# Swapping side chains in a minibinder against ComK

The target is competence protein ComK from an unclassified Absiella, or possibly one domain of it. The site centres on its β-strands, against which a 67-residue minibinder lays strands of its own.

Target sequence: MIYLLYEKYPDVYCLSEKGVHCFKDTHSVKLIDRWCLRYGSSYEGRKAACQKVCGIHQKIPILLSEKTKDILFPLSDIRKDECIWLNYRAIISVKTKKDSVCILFEDGKTITLHKDIRGIKRQQTICKMFLNSLMK

Starting binder: SAEERINDKLDVLKEREITDYLIIQDGNIANVIVSFNGGRAFYLRFPILEMDKDRFRELMEELEALQ

Modelled complex:
């Protein structure tokens, strides 16, 4: 299970329950597209579904699995360098720590980000809204 | 020694302009991804059991000071 993707040109670092792995010479979108194919879809197809259902145009979450609630959501415009993706399902807590945010994942791993907590909470709310719309 | 190996890595880092870093804490292991102006990031693992917590704190503070 993927917790986080960190795009750092020309590589992508992936945090999972197995630890940190570096995917060399690739992009986060290319990896996500590959994973979407395993669920019978594509990155663009999953992006378009969330855009239409949630009425959003930027920082669009990608639903991998309805059953497990695996949703990768970006923290910035994916066209910028250094985009970070988080898995909605893997997050136990998001807490402010001075000028940073500390994220606790379900297996006790943590990360500290120099990001605004409000942006992360907004993305989590969008993910929740998307899941709720699909349950109907 | 573990301390000597970490100091050697810090000396290499001081020669390059660090632009950012990311710390992932996994039990007694700190995973650090260090970004530079140009070139690929460094991926560093600091198993805390090989050094005391005060020395680890000092190394993290030195990384922040290089930013």
């Amino acid at each position: 299970m993927i917790y986080l993707l960190y795009e750092k040109y020309p590589d992508v670092y992936c945090l999972s329950e197995k630890g940190v792995h570096c995917f060399k010479d690739t992009h986060s979108v290319k990896l996500i597209d590959r994973w979407c194919l395993r669920y019978g879809s594509s990155y663009e197809g999953r992006k378009a579904a969330c855009q239409k259902v949630c009425g959003i145009h930027q920082k669009i979450p990608i639903l991998l699995s309805e059953k497990t609630k695996d949703i990768l959501f970006p923290l910035s415009d994916i066209r910028k360098d250094e985009c970070i993706w988080l898995n909605y399902r893997a997050i136990i807590s998001v807490k402010t720590k001075k000028d940073s945010v500390c994220i606790l994942f379900e297996d006790g791993k943590t990360i500290t980000l120099h990001k605004d907590i409000r942006g992360i909470k907004r993305q989590q709310t969008i993910c929740k809204m998307f899941l709720n719309s699909l349950m109907k | 020694s573990a301390e000597e190996r970490i100091n050697d890595k810090l000396d290499v880092l001081k020669e390059r302009e660090i632009t950012d870093y990311l710390i992932i804490q996994d039990g007694n292991i700190a995973n650090v991804i260090v970004s530079f102006n140009g070139g690929r990031a460094f991926y560093l693992r600091f198993p805390i059991l090989e050094m005391d917590k005060d020395r680890f704190r000092e190394l993290m503070e030195e990384l922040e000071a290089l930013q």

At the outset, binder Leu22 and Ile24 rest on target Ile111, while binder Ile33 and Tyr43 meet target Tyr13. Every structure and outcome here comes from a computer prediction, with no assay behind it. Each step makes its swaps in the incumbent, the best binder so far.

## Step 1

Problem: The Gln25→Tyr, Arg40→Ser variant is a better binder than the incumbent. Agree or disagree?

Solution: Disagree; it is predicted to bind worse, and is dropped. Binder Gln25 pairs its backbone with target Thr110, and binder Arg40 forms salt bridges with target Asp11 and Asp25. The variant cannot be placed reliably, so the cause is unclear.

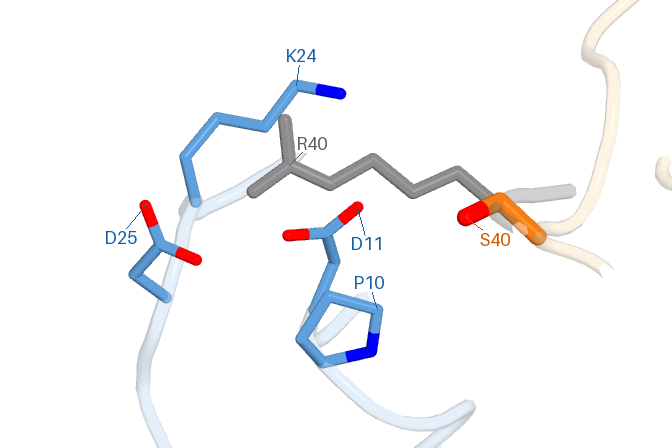
Arg40→Ser near target Pro10, Asp11, Lys24 and Asp25, with the old side chain gray, the new orange and target residues blue. The close-ups each come from a single predicted structure, whose polar contacts are dashed; the text goes by what most predictions agree on, which may be fewer bonds.

## Step 2

Problem: Would Asn7→Asp with Asn31→His be a gain or a loss for binding?

Solution: A predicted gain, and both are kept. Binder position 7 has no lasting target contact before or after, and position 31 stays against target Val20. Histidine's ring may cover that valine better, but neither swap is tested alone.

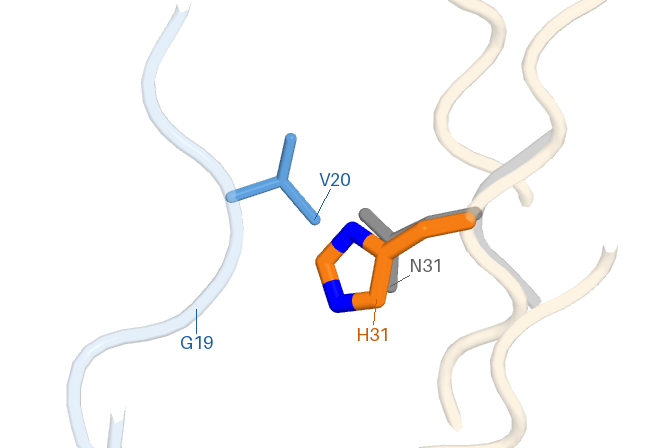
Asn31→His beside target Gly19 and Val20.

## Step 3

Problem: Will Ile24→Phe and His31→Arg let the binder engage the target more strongly?

Solution: No, about as strongly in the model, so the incumbent stays. Phenylalanine keeps isoleucine's contacts with target Leu15 and Ile111 and adds Tyr3, Gly19, Val20 and Lys109. Arginine still meets target Val20. The extra packing may add little, or the swaps may cancel.

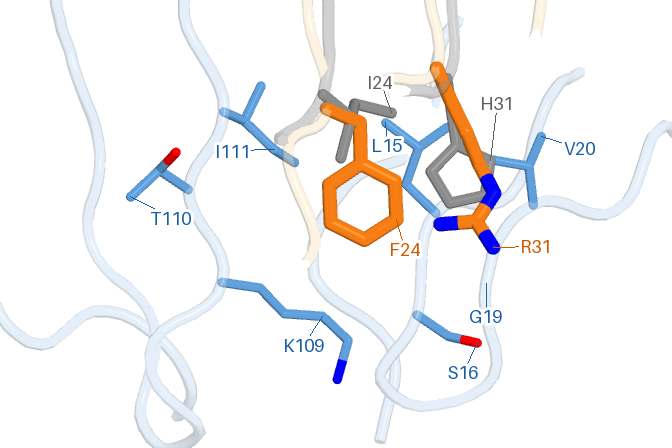
Ile24→Phe and His31→Arg among target Leu15, Val20, Lys109 and Ile111.

## Step 4

Problem: The Ile24→Val, Tyr43→Phe variant binds better than the incumbent. Agree or disagree?

Solution: Disagree; predicted binding is worse. Valine retains target Leu15 and Ile111 and adds Val20, while phenylalanine retains target Val20 and adds Tyr13. These contacts don't explain the loss, and neither swap is kept.

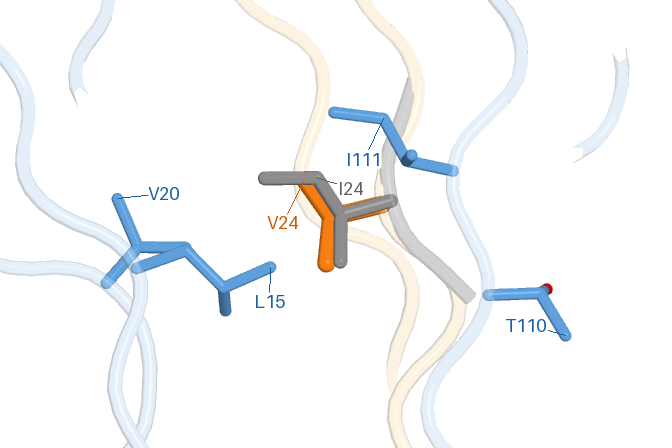
Ile24→Val near target Leu15, Val20 and Ile111.

## Step 5

Problem: Would His31→Ile be a gain or a loss for binding?

Solution: A computed loss, so histidine stays. Both side chains touch target Val20, suggesting that greasiness alone is not what this spot needs. Histidine's flat shape or polarity may suit it better.

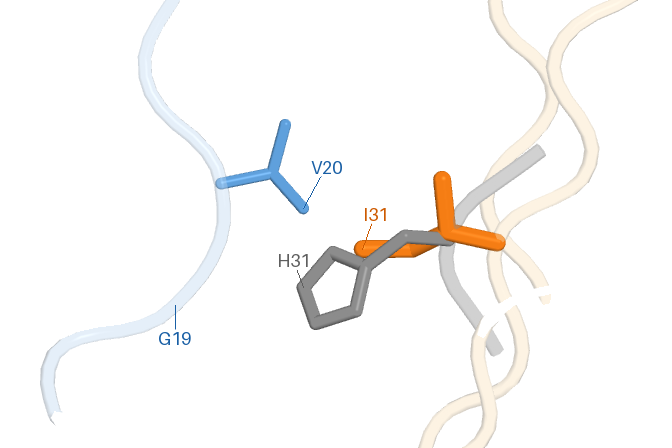
His31→Ile beside target Gly19 and Val20.

## Step 6

Problem: Will Arg5→Ile and Gln25→Arg let the binder engage more strongly?

Solution: Yes, far more strongly by prediction, making a new incumbent. Binder position 5 stays off the target, and position 25 keeps its backbone bond to target Thr110. Elsewhere, the binder's first helix joins the interface: its Asp7 forms a salt bridge with target Lys97, and its Leu10 settles against target Lys97 and Thr112. Binder Arg40 releases target Asp11 and Asp25. This reseating may explain the gain, though neither swap can be credited separately.

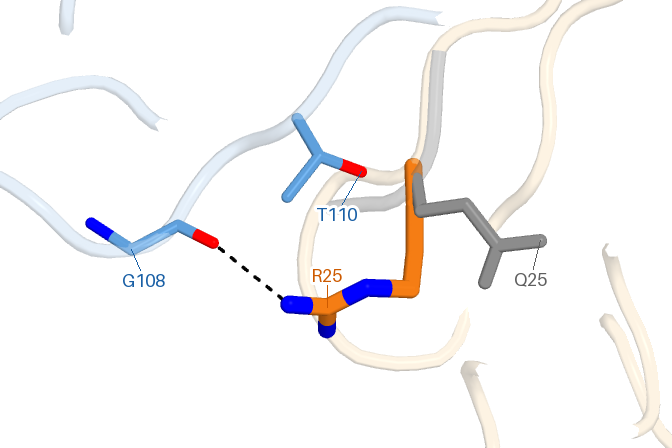
Gln25→Arg near target Gly108 and Thr110.

## Step 7

Problem: The Glu61→Gln variant is a better binder than the incumbent. Agree or disagree?

Solution: Disagree; it is predicted to be about equal, and is not kept. Neither side chain reaches the target from the binder's second helix, so this charge probably matters little.

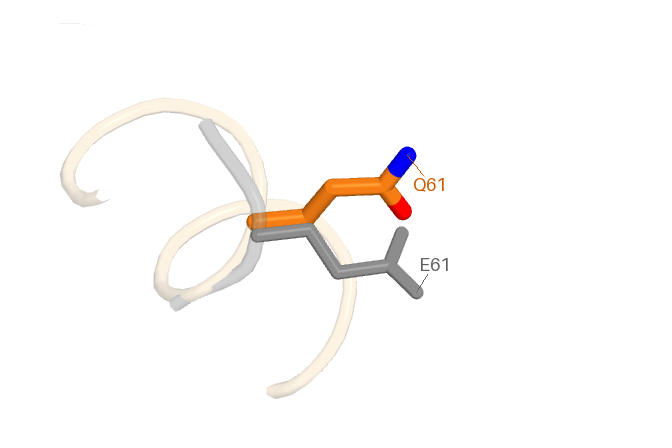
Glu61→Gln, with no target residue close enough to draw.

## Step 8

Problem: Would Leu13→Phe with Glu50→Asp be a gain or a loss?

Solution: A large predicted loss, and both are discarded. Neither the helix position 13 nor the loop position 50 holds a target contact. Yet binder Asp7 and Leu10 lose target Lys97, and binder Arg40 returns to its earlier salt bridges. The swaps may disturb the helix's placement indirectly.

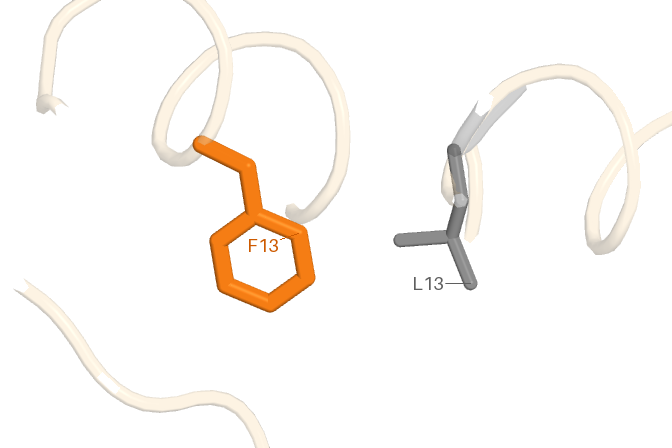
Leu13→Phe, with the old binder laid onto the new pose and no target residue near enough to draw.

## Step 9

Problem: Will Ala41→Pro let the binder engage more strongly?

Solution: No, about as strongly in the model, so alanine stays. Either residue leans on target Lys8, although with proline, binder Asp20 loses its hydrogen bond to target Tyr6. This binder loop seems to tolerate a stiffer backbone.

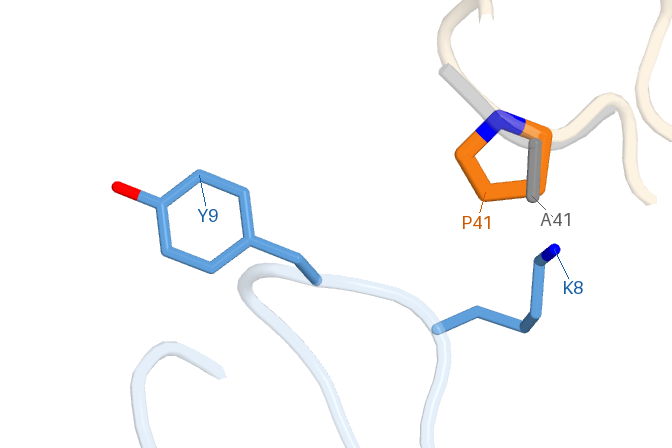
Ala41→Pro beside target Lys8 and Tyr9.

## Step 10

Problem: The Ile24→Trp variant binds better than the incumbent. Agree or disagree?

Solution: Disagree; it is predicted to bind far worse, and is dropped. Tryptophan keeps target Leu15, Val20 and Ile111 and reaches Tyr3 and Lys109. Phenylalanine spreads similarly in step 3 without net harm, so the larger double ring may fit awkwardly. Touching more residues need not mean fitting better.

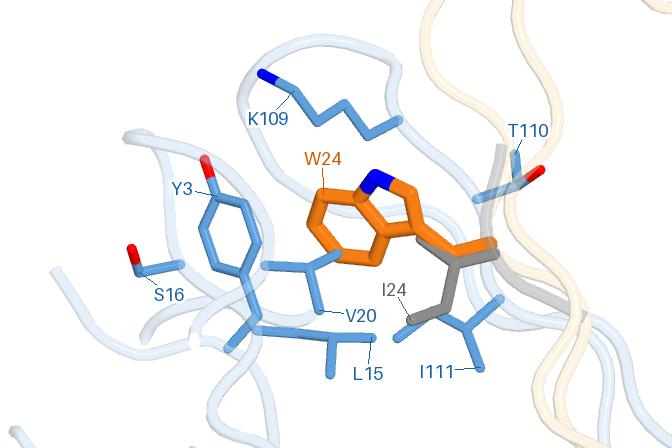
Ile24→Trp among target Tyr3, Leu15, Val20, Lys109 and Ile111.

## Step 11

Problem: Would Leu22→Gly with Tyr43→Ala be a gain or a loss?

Solution: A large computed loss, leaving the incumbent in place. Leucine's packing against target Leu4, Tyr6 and Ile111 gives way to a backbone hydrogen bond with that tyrosine. Alanine keeps target Tyr13 but loses Val20. Lost hydrophobic cover is a likely cause, and glycine may also loosen the binder's first strand.

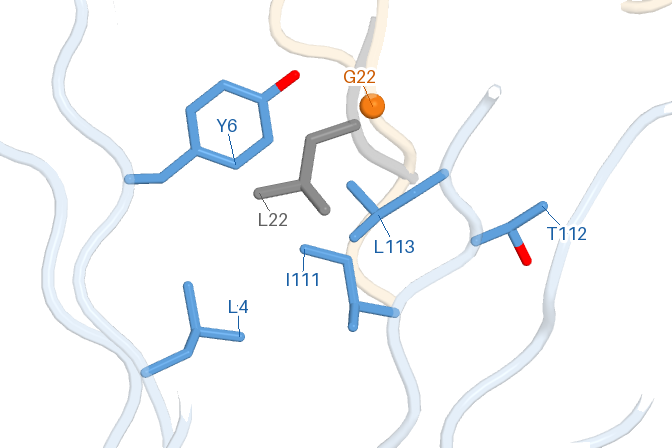
Leu22→Gly near target Leu4, Tyr6 and Ile111.

## Step 12

Problem: Will Lys14→Glu and Tyr21→His let the binder engage more strongly?

Solution: No, far less strongly by prediction, so neither is kept. Glutamate replaces a positive charge beside target Asp99 with a negative one, probably causing repulsion despite a new hydrogen bond to its backbone. Histidine keeps target His114 but loses tyrosine's contacts with target Tyr6, Ser100 and Leu113. Either swap could be responsible.

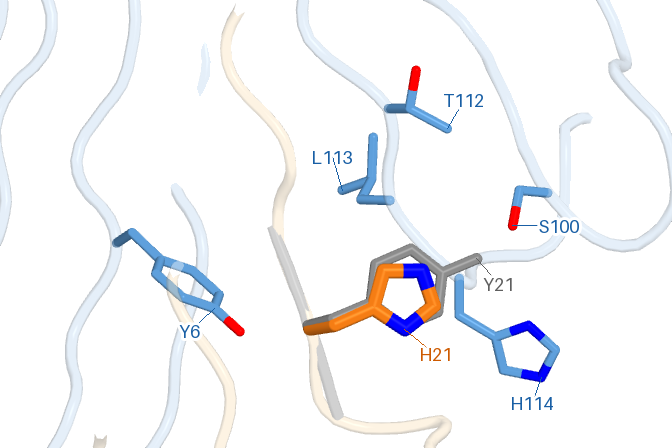
Tyr21→His near target Tyr6, Ser100, Leu113 and His114.

## Step 13

Problem: The Leu22→Pro, Tyr43→Leu variant is a better binder than the incumbent. Agree or disagree?

Solution: Disagree; modelled binding is far worse, and both are dropped. Binder position 43 still touches target Tyr13 and Val20, but position 22 loses target Leu4. Proline lacks a backbone NH and may distort the strand, which would fit binder Tyr21 losing its hydrogen bond to target Ser100. The pairing leaves that unproven.

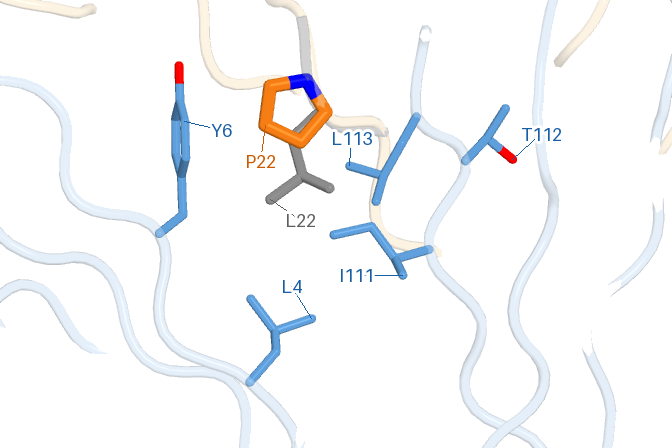
Leu22→Pro near target Leu4, Tyr6 and Ile111.

## Step 14

Problem: Would Tyr21→Phe be a gain or a loss?

Solution: A large predicted loss, so tyrosine stays. Phenylalanine only grazes target His114, giving up target Tyr6, Ser100 and Leu113. Binder Asp7 and Leu10 also leave target Lys97. The cost may reflect this wider slippage more than the missing hydroxyl bond itself.

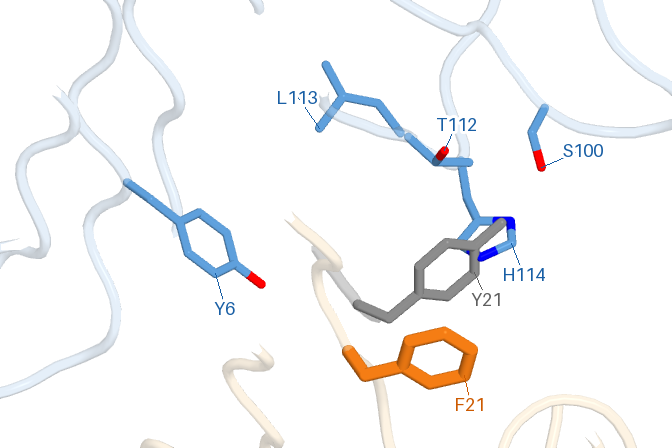
Tyr21→Phe near target Tyr6, Ser100, Leu113 and His114.

## Step 15

Problem: Will Lys9→Trp let the binder engage more strongly?

Solution: Yes, more strongly in the model, and it becomes the incumbent. Neither residue holds on to the target, so contacts don't explain the gain. Tryptophan might steady the binder's first helix, where it sits.

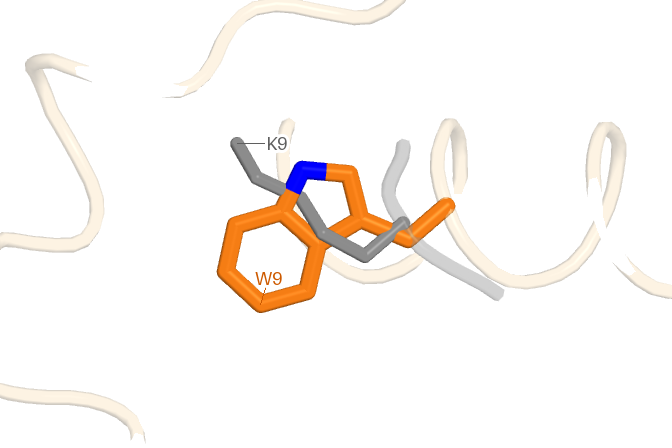
Lys9→Trp, with no target residue close enough to draw.

## Step 16

Problem: With binder Trp9 in place, Tyr21→Phe improves on the incumbent. Agree or disagree?

Solution: Disagree; predicted binding is about equal, and tyrosine remains. The hydrogen bond to target Ser100 goes, but the ring now stays against target Leu113 and His114. Comparison with step 14 suggests the hydroxyl is dispensable when the surrounding interface holds.

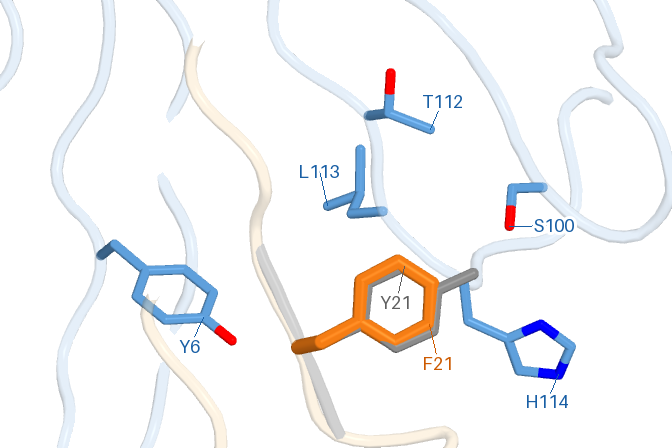
Tyr21→Phe beside target Ser100, Leu113 and His114.

## Step 17

Problem: Would Asp7→Tyr be a gain or a loss?

Solution: Neither one, by prediction, so aspartate stays. Tyrosine trades the salt bridge with target Lys97 for packing against it, and still touches target Lys98. A ring against lysine's long carbon chain may make up for the lost charge pair.

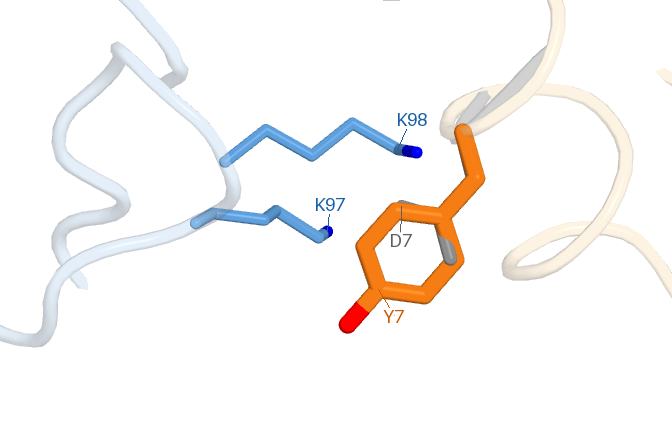
Asp7→Tyr beside target Lys97 and Lys98.

## Step 18

Problem: Will Leu10→Ile let the binder engage more strongly?

Solution: No, about as strongly as computed, and leucine remains. Both isomers contact target Lys97, Lys98 and Thr112, so similar bulk seems sufficient. Binder Lys14 loses its salt bridge to target Asp99 at no evident cost.

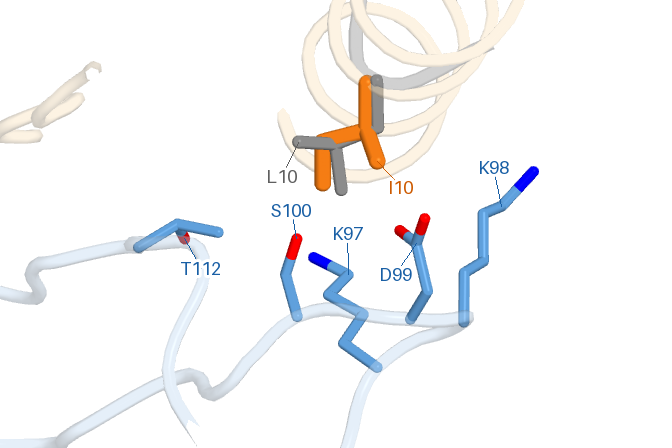
Leu10→Ile near target Lys97, Lys98 and Thr112.

## Step 19

Problem: The Asp7→Thr, Leu10→Tyr variant binds better than the incumbent. Agree or disagree?

Solution: Disagree; it is expected to bind worse, and is dropped. Threonine offers target Lys97 a hydrogen bond in place of a salt bridge. Tyrosine leaves target Lys97 and Thr112 for Asp99 and Ser100, keeping Lys98. Weaker charge attraction or displaced packing could each contribute.

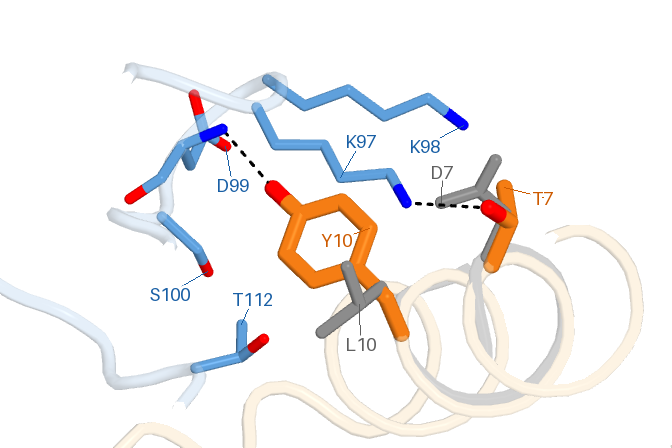
Asp7→Thr and Leu10→Tyr near target Lys97, Lys98, Asp99, Ser100 and Thr112.

## What does ComK want from a binder?

The best design carries Arg5→Ile, Asn7→Asp, Lys9→Trp, Gln25→Arg and Asn31→His. It is predicted to bind far better than the start, with a confidently modelled interface.

Final binder: SAEEIIDDWLDVLKEREITDYLIIRDGNIAHVIVSFNGGRAFYLRFPILEMDKDRFRELMEELEALQ

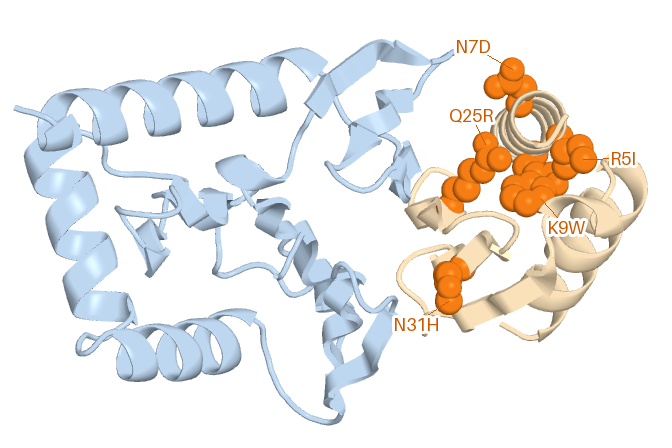
The final complex, target pale blue and binder pale orange, with side chains that differ from the start as orange spheres.

The predictions favor a binder strand whose positions 23 and 25 pair backbones with target Thr112 and Thr110. Around it, binder Leu22, Ile24, Ile33 and Tyr43 cover a largely hydrophobic patch. They also favor a well-seated aromatic ring at binder position 21, most dependably tyrosine, and histidine over isoleucine at 31.

On the binder's first helix, facing target Lys97 to Asp99, they favor aspartate or tyrosine at 7, leucine or isoleucine at 10, and keeping lysine at 14. Binder Trp9 helps without steady target contact.

They disfavor tryptophan at binder position 24 and, on the evidence of paired swaps only, glycine or proline at 22, glutamate at 14 and tyrosine at 10. Swaps that pull the helix off the target also fare badly in the predictions, even when made outside the interface.